# Nanobody mutations against translation initiation factor IF-1

The target, translation initiation factor IF-1: MVKDEKSKTLFEVEGAVTALLPAAEFRVKLDNEHEIICHVSGKVRRSKIRIIIGDRVLVEMSIYDRNAKKGRIIRRLKGTSDRTISK

The starting nanobody, numbered sequentially along its chain: QVQLVESGGGLVQAGGTLKLSCAASGSISIFNAMAWYRQAPGKQRELVASITSRGTTNYADSVKGRFTISKDNAENTLYLRMNSLKPEDTAVYYCKAFKLGRSGIYDYWGQGTQVTVSS

Folding the sequences together gives this model.
């Protein structure tokens, strides 16, 4: 098990928030349909951006998290689809 | 299954320049990141440079300022331009691609191309 989270190779993917979870976490369904549990970045938290179900977000992930279980929301994106989220 | 094939390696004198290519058998736009690794004899394979689909680059400290990673989505090719080469850059250089799938991150490796820098 790799304990070192200091990987320098990070990549970004887009997705939509599908659930609000305890402890300020979020379930995000990425555009490839992979689901991931995310926390918000410190920058997003300090900007007091409210994230709700249906928001499109940019998620940062490490190439070394081979199971792709965790991500970090680094930005709320413009252009949230309004019609798919009302459900 | 995507195949990656490196080319452009060879023998070069110290201070010289080489440009490596990594040709993909399919579109490289499907990859979330691509990278160059290298392995010198008796050493572990190490990251040299990486580039994400959004264009963010990262370099090992030992190559910063000398090497440049780039990609051409239209030609489905990843590049590494190596300037001011040193004997310690001698290694087999590998292309790697990363794709986020439904079950995690999938890796694709090329076969490698030898770079030899003589003093």
């Amino acid at each position: 098990m790799v304990k070192d989270e200091k990987s320098k190779t990070l990549f970004e993917v887009e997705g939509a928030v599908t659930a609000l979870l305890p402890a300020a976490e979020f379930r995000v369904k990425l555009d490839n349909e992979h689901e991931i549990i995310c926390h918000v970045s410190g920058k997003v938290r300090r900007s007091k951006i409210r994230i709700i179900i249906g928001d499109r977000v940019l998620v940062e992930m490490s190439i070394y998290d081979r199971n792709a279980k965790k991500g970090r929301i680094i930005r709320r994106l413009k252009g949230t689809s309004d019609r798919t989220i009302s459900k | 299954q995507v195949q990656l094939v490196e080319s452009g390696g060879g023998l070069v004198q110290a201070g010289g320049t080489l440009k490596l290519s990594c040709a993909a058998s399919g579109s490289i736009s499907i990859f979330n990141a691509m990278a160059w690794y290298r392995q010198a004899p008796g050493k572990q394979r190490e990251l040299v440079a990486s580039i994400t689909s959004r264009g963010t680059t990262n370099y090992a400290d030992s190559v910063k300022g000398r090497f440049t990673i780039s990609k051409d989505n239209a030609e489905n090719t990843l590049y590494l331009r190596m300037n001011s080469l040193k004997p310690e850059d001698t290694a087999v250089y590998y292309c790697k691609a990363f794709k986020l799938g439904r079950s995690g991150i999938y890796d694709y490796w090329g076969q490698g191309t030898q770079v030899t820098v003589s003093s």

Every structure here is model-generated, and every effect on binding is a prediction drawn from those structures, not a measurement.

## F98→N/R102→N/S103→I

Problem: In the binder's CDR3, F98 rests against target I63, the R102 backbone hydrogen-bonds to target H34, and S103 grazes target H34, R66 and N67. How does mutating all three compare with the parent, here the starting nanobody?

Solution: By the model, this candidate is less likely to bind. It has no reliable pose. Polar asparagine may be a poor partner for I63, though any of the mutations could be responsible.

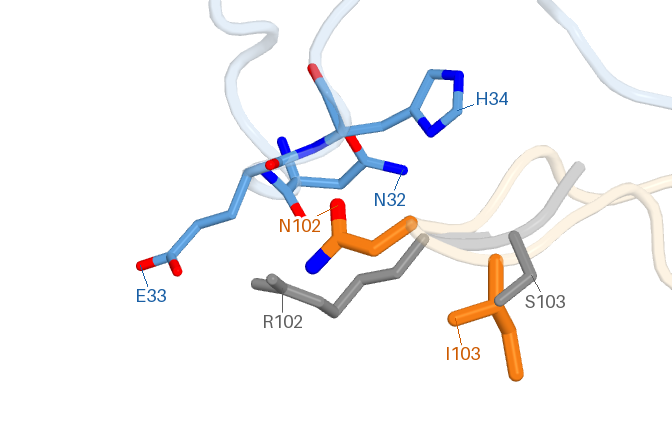
S103→I and R102→N beside target N32, E33 and H34, with old side chains gray, new ones orange and target residues blue. Dashes in these pictures mark polar contacts in a single prediction; the text goes by what most predictions agree on, which may be fewer bonds.

## L100→W/I105→T/D107→Q

Problem: In CDR3, L100 touches target F11 and M61, and I105 touches target F11 and I63; their backbones bond to target N32 and R66, respectively. D107 forms a salt bridge with R66. What follows from replacing them?

Solution: The predicted chance of binding falls, and no convincing placement emerges. Tryptophan may crowd the hydrophobic patch, threonine offers it less nonpolar surface, and glutamine cannot form a salt bridge.

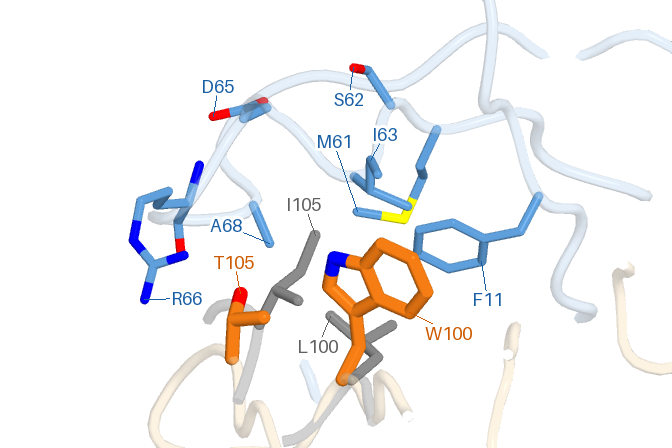
L100→W and I105→T with target F11, M61, I63 and R66.

## N32→A/F98→I

Problem: The binder's N32, in CDR1, lies against target F11, while F98 meets target I63. Do smaller, nonpolar side chains help?

Solution: The model makes binding less likely and leaves the pose uncertain. Both mutations remove bulk, which could loosen the fit over F11 and I63.

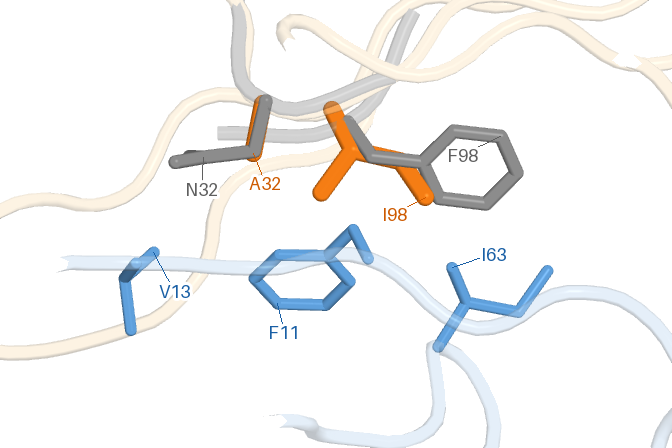
F98→I and N32→A near target F11, V13 and I63.

## R54→K/G104→E/D107→F

Problem: CDR2's R54 forms salt bridges with target E12 and E14 and touches target L58. In CDR3, G104 skims target H34 and R66–A68, and D107 pairs with R66. What does this rearrangement of charges do?

Solution: Binding becomes less likely in the model, with no dependable pose. Lysine preserves the positive charge, but the D107 salt bridge is forfeited, and replacing glycine may constrain the loop.

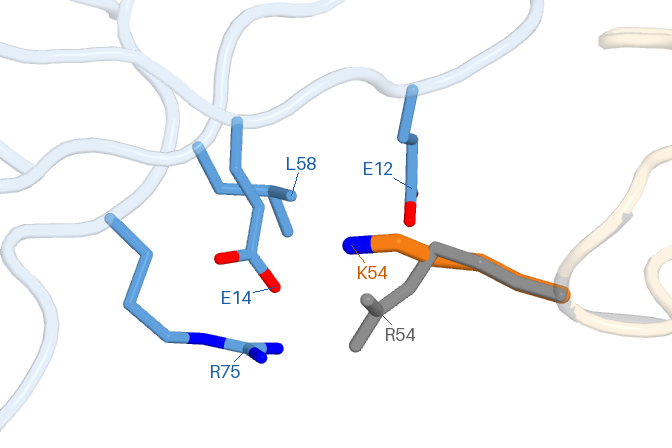
R54→K with target E12, E14, L58 and R75.

## R54→E/L100→F/D107→L

Problem: Binder R54 pairs with target E12 and E14, D107 pairs with target R66, and L100 sits against target F11 and M61. How does the candidate fare with all three exchanged?

Solution: It is less likely to bind than the parent, according to the model, which cannot place it securely. A glutamate facing two glutamates probably repels them, and leucine offers R66 no countercharge.

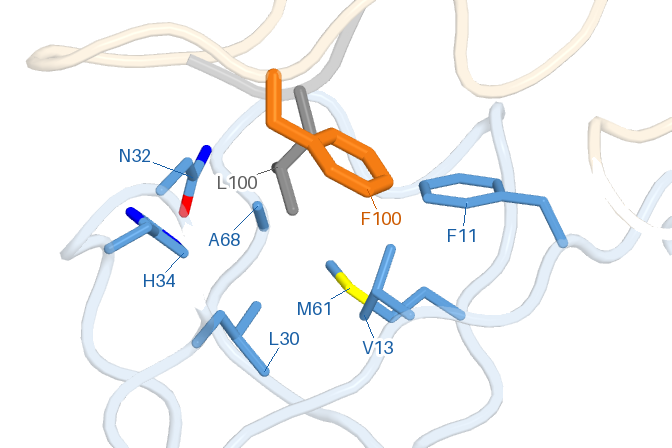
L100→F among target F11, V13, L30 and M61.

## R54→L/L100→M

Problem: Binder R54 meets target E12, E14 and L58, and L100 meets target F11 and M61. Do leucine and methionine suit these sites?

Solution: The model rates binding as less likely and finds no trustworthy pose. Leucine could suit L58 but offers the glutamates no polar partner, while flexible methionine may fit less snugly than L100.

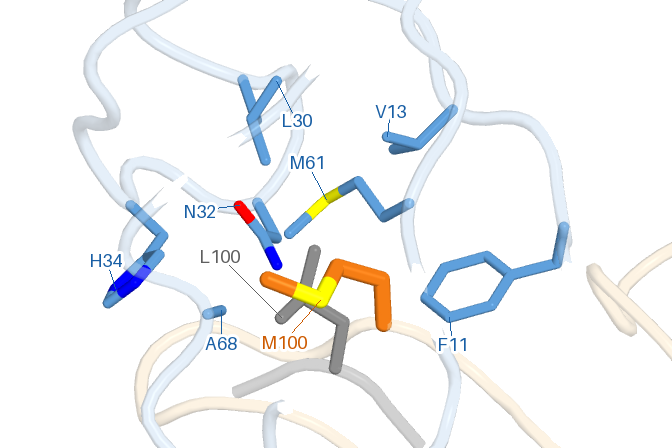
L100→M near target F11, V13, L30 and M61.

## T52→V/L100→I/I105→D

Problem: T52 in CDR2 and L100 and I105 in CDR3 all contact target F11. What happens when all three change?

Solution: This candidate is predicted to be less likely to bind, and its placement is unresolved. Putting a charged aspartate against nonpolar F11 and I63 is a plausible cost, although the two subtler mutations may contribute.

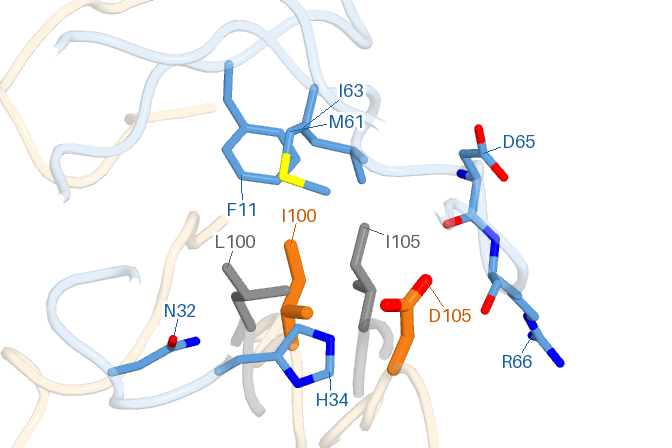
L100→I and I105→D with target F11, M61, I63 and R66.

## A33→L/R102→K/Y106→V

Problem: Neither A33 in CDR1 nor Y106 in CDR3 touches the target consistently, and R102 bonds to target H34 through its backbone. What do mutations here achieve?

Solution: By the model, the candidate is far more likely to bind, and it becomes the parent. K102 keeps the backbone bond, L33 brushes target K8, L10 and I63, and V106 makes no lasting contact.

Elsewhere, binder L47 now meets target K8, S50 hydrogen-bonds to the K8 backbone, and I105 rests on target R66. The mutated residues' own contacts explain little, so the benefit may come from how the nanobody seats itself.

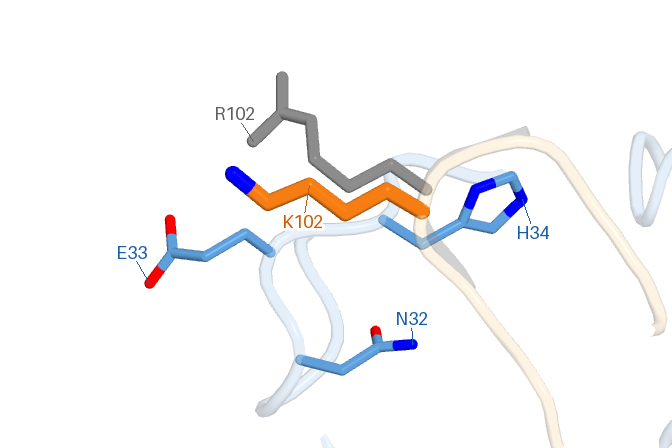
R102→K beside target N32, E33 and H34.

## F98→M/S103→T/G104→A

Problem: In the new parent's CDR3, F98 still contacts target I63, while S103 and G104 lightly touch target H34, R66 and N67. How do these three mutations perform?

Solution: The modelled likelihood of binding drops. M98 reaches target F11 as well as I63, and T103 and A104 remain marginal, but binder L47 and S50 lose their hold on target K8. That loss may outweigh the added contact.

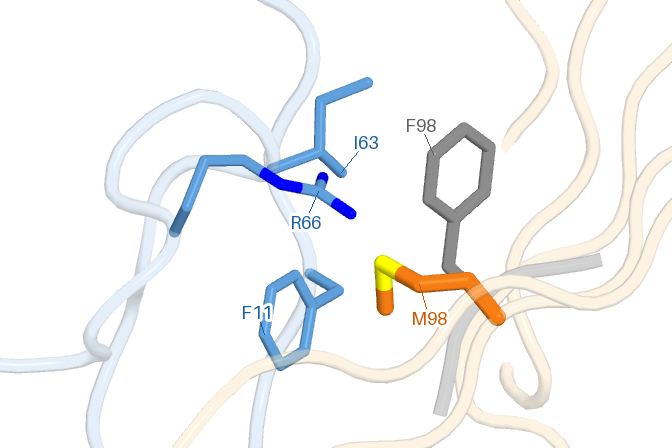
F98→M with target F11, I63 and R66.

## F98→Y/S103→T

Problem: Binder F98 leans on target I63, and S103 makes only glancing contact with target H34, R66 and N67. What comes of adding a hydroxyl to one and a methyl to the other?

Solution: Binding is more likely, by the model, so both mutations are carried forward. Y98 and T103 keep their predecessors' contacts. Binder L47 gains target T9, the Y59 backbone bonds to target K8, and framework D61 forms a salt bridge with K8, although I105 leaves target I63. A firmer grip around K8 may explain the gain, which cannot be assigned to either mutation alone.

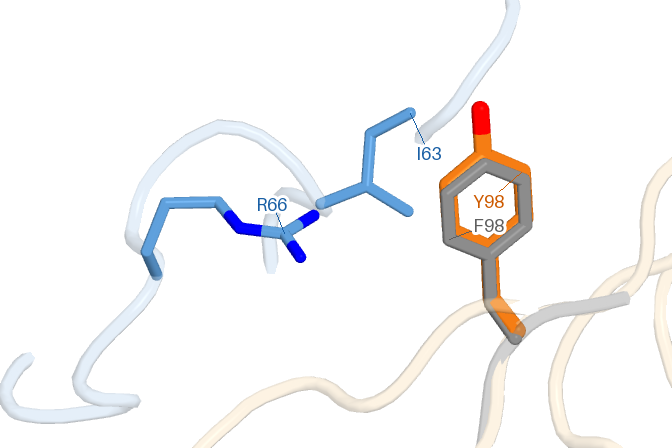
F98→Y next to target I63 and R66.

## T52→S/G101→T/I105→L

Problem: Binder T52 touches target F11, and G101 grazes target N32 and H34. I105 lies against target F11 and R66, also bonding to R66 through its backbone. Does this trio improve on the parent?

Solution: The model judges it less likely to bind. S52 hydrogen-bonds to target E12, the T101 backbone bonds to target N32, and L105 keeps the R66 bonds while packing against F11 and I63. However, binder L47 loses its contacts with target E5 and T9, and R54 stops packing against E12. The local gains may come at the expense of the wider fit.

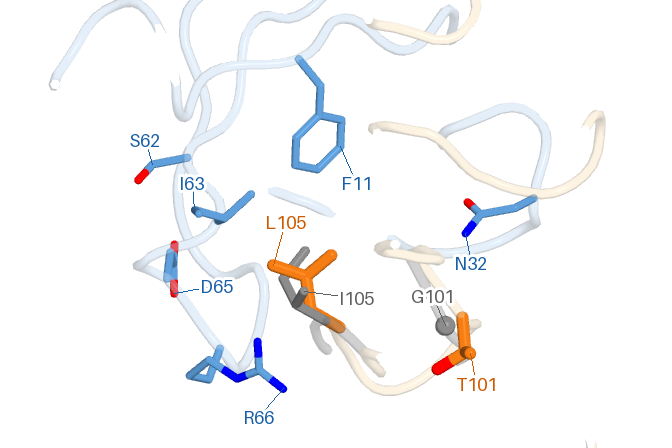
I105→L and G101→T with target F11, N32, I63 and R66.

## T52→S/R54→Y/T57→I

Problem: In CDR2, T52 contacts target F11, and T57 has no regular partner. R54 pairs with target E12 and E14 but also sits near the positive target R75. What is the effect of remodelling this loop?

Solution: The candidate is more likely to bind in the model and takes over as parent. S52 and the unchanged T56 hydrogen-bond to target E12. Y54 lies across target E12, E14 and L58 and hydrogen-bonds to E14, while I57 stays clear of the target.

Tyrosine plausibly supplies both packing and a polar partner without repelling R75. T52→S also appears in the previous candidate, so it does not guarantee a gain.

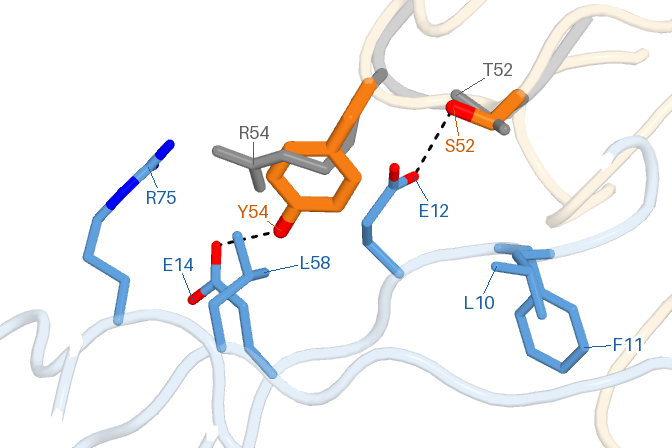
R54→Y and T52→S with target F11, E12, E14, L58 and R75.

## S52→G/Y98→R/G101→E

Problem: Binder S52 bonds to target E12, Y98 rests on target I63, and the G101 backbone bonds to target N32. How does the interface respond to these mutations?

Solution: The model finds binding far less likely, and the pose shifts. G52 loses the E12 bond, and the E101 backbone bonds to target H34 instead. R98 touches I63 and bonds to its backbone, but brings positive charge close to target R66. Binder L33 trades target T9 for F11 and I63, and L47 releases target E5. Repulsion and the missing serine hydroxyl may both contribute.

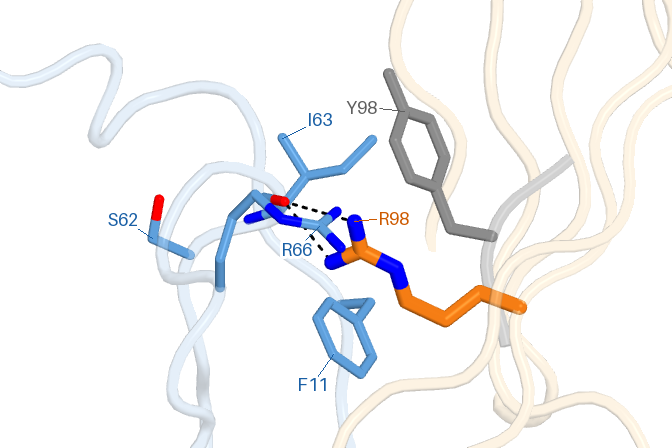
Y98→R near target F11, S62, I63 and R66.

## T56→R/Y98→E/I105→F

Problem: Binder T56 hydrogen-bonds to target E12, Y98 covers target I63, and I105 meets target F11 and R66. What do two new charges and a ring do here?

Solution: Predicted binding becomes far less likely, with no credible pose. Although opposite charges lie nearby, arginine may be too long to replace T56, and glutamate is poorly matched to I63. Phenylalanine could also crowd position 105.

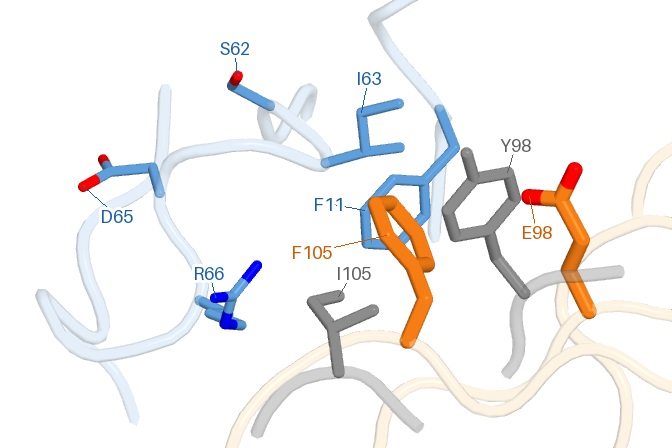
I105→F and Y98→E with target F11, I63 and R66.

## S52→W/Y59→F

Problem: In CDR2, S52 bonds to target E12, and Y59 bonds to target K8 through its backbone. How do these aromatic replacements fare?

Solution: By the model, the candidate is far less likely to bind, and no pose is well supported. Phenylalanine could retain a backbone bond, so the likelier cause is bulky tryptophan in a space that serine occupied.

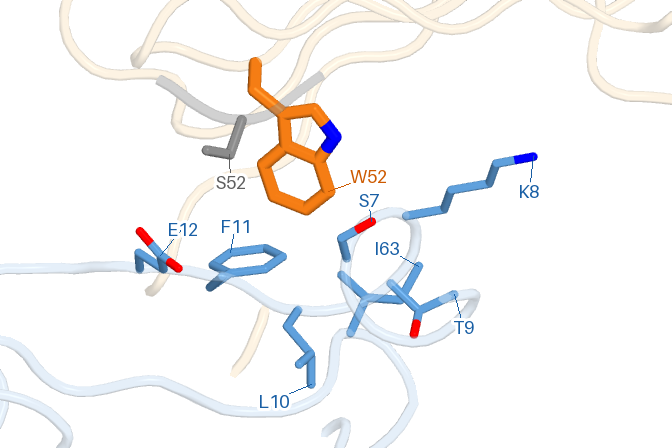
S52→W beside target residues S7 through E12 and I63.

## Y54→H/N58→D/Y98→L

Problem: Binder Y54 contacts target E12, E14 and L58, N58 lies against target K8, and Y98 touches target I63. Is this combination an advance?

Solution: The model puts its chance of binding below the parent's. H54 preserves the tyrosine's contacts and L98 adds target F11, but D58 hardly reaches K8 despite its opposite charge. Binder L47 loses target E5 and K8, and binder K96 approaches the like-charged target R66. A weaker hold around K8 may again be the cost.

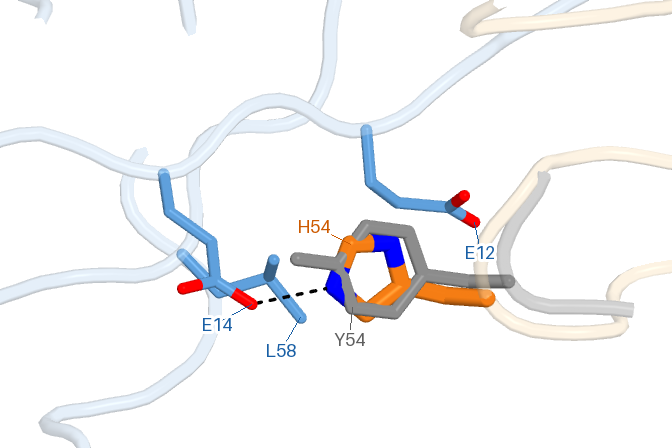
Y54→H with target E12, E14 and L58.

## L33→V/S50→E/I105→W

Problem: Binder L33 packs against target T9, S50 bonds to the backbone of target K8, and I105 sits against target F11 and R66. What results from resizing all three?

Solution: Binding is far less likely, the model predicts, and the pose is undetermined. Valine may fall short of T9, glutamate cannot donate serine's hydrogen bond, and tryptophan may overfill its site.

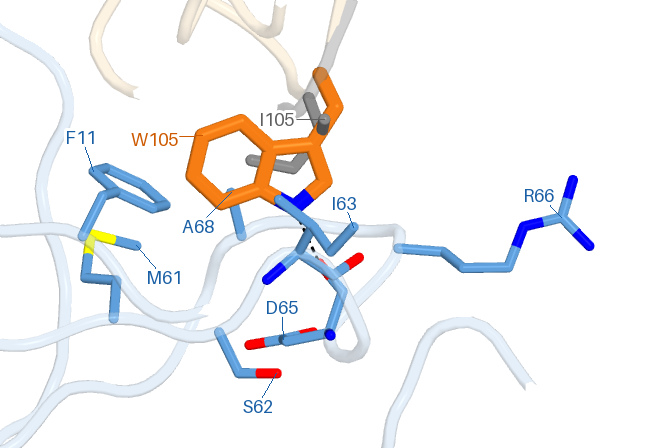
I105→W among target F11, M61, I63 and R66.

## L33→F/L100→A/G104→I

Problem: Binder L33 touches target T9, L100 contacts target M61 and bonds through its backbone to target N32, and G104 skims target H34 and R66–A68. How does redistributing their bulk work out?

Solution: This candidate is far less likely to bind by the model, which settles on no clear pose. Alanine probably leaves a gap at M61, while phenylalanine and isoleucine may clash or distort their loops.

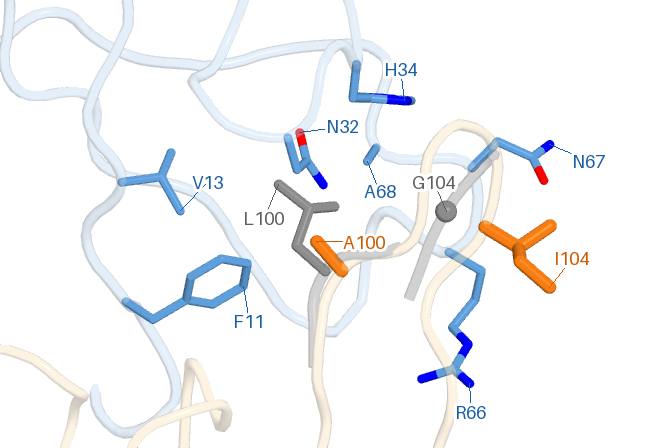
L100→A and G104→I with target F11, N32, H34, R66 and N67.

## What the predictions favor

The best design combines A33→L/T52→S/R54→Y/T57→I/F98→Y/R102→K/S103→T/Y106→V. It has a confidently modelled interface and is predicted to be far more likely to bind than the starting nanobody.

Its sequence: QVQLVESGGGLVQAGGTLKLSCAASGSISIFNLMAWYRQAPGKQRELVASISSYGTINYADSVKGRFTISKDNAENTLYLRMNSLKPEDTAVYYCKAYKLGKTGIVDYWGQGTQVTVSS

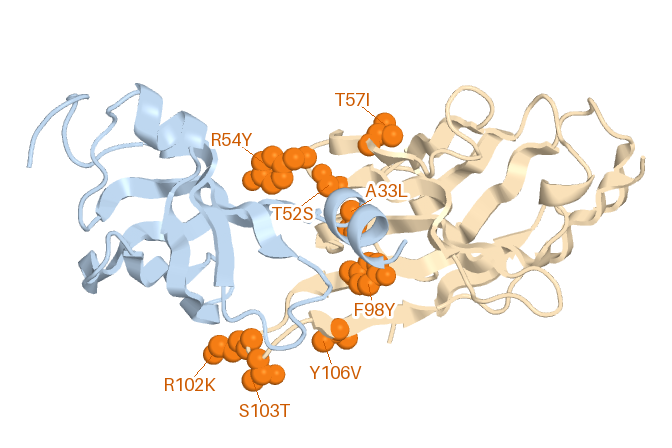
The whole final complex, with the target pale blue, the binder pale orange and the mutated side chains as orange spheres.

Because every candidate carries several mutations, the preferences at single positions are inferences.

At target F11, M61 and I63, the predictions favor a fitted, largely nonpolar surface: an aromatic ring at binder 98 and medium aliphatic side chains at 100 and 105, with binder N32 also against F11. CDR3 backbone bonds to target N32, H34 and R66, and the salt bridge from D107 to R66, border this patch.

At target E12 and E14, they favor neutral hydrogen-bond donors: small S52 and T56, and Y54, whose ring also covers target L58. Around target E5, K8 and T9, they favor leucines at binder 33 and 47, small polar S50, the packing of N58, the Y59 backbone bond and acidic D61.

They disfavor charge at binder 98 or 105, large rings at 52, 100 or 105, replacing G104, and removing the acid at 107. Extra contacts with F11 are also best not bought by loosening the hold on target E5, K8 and T9.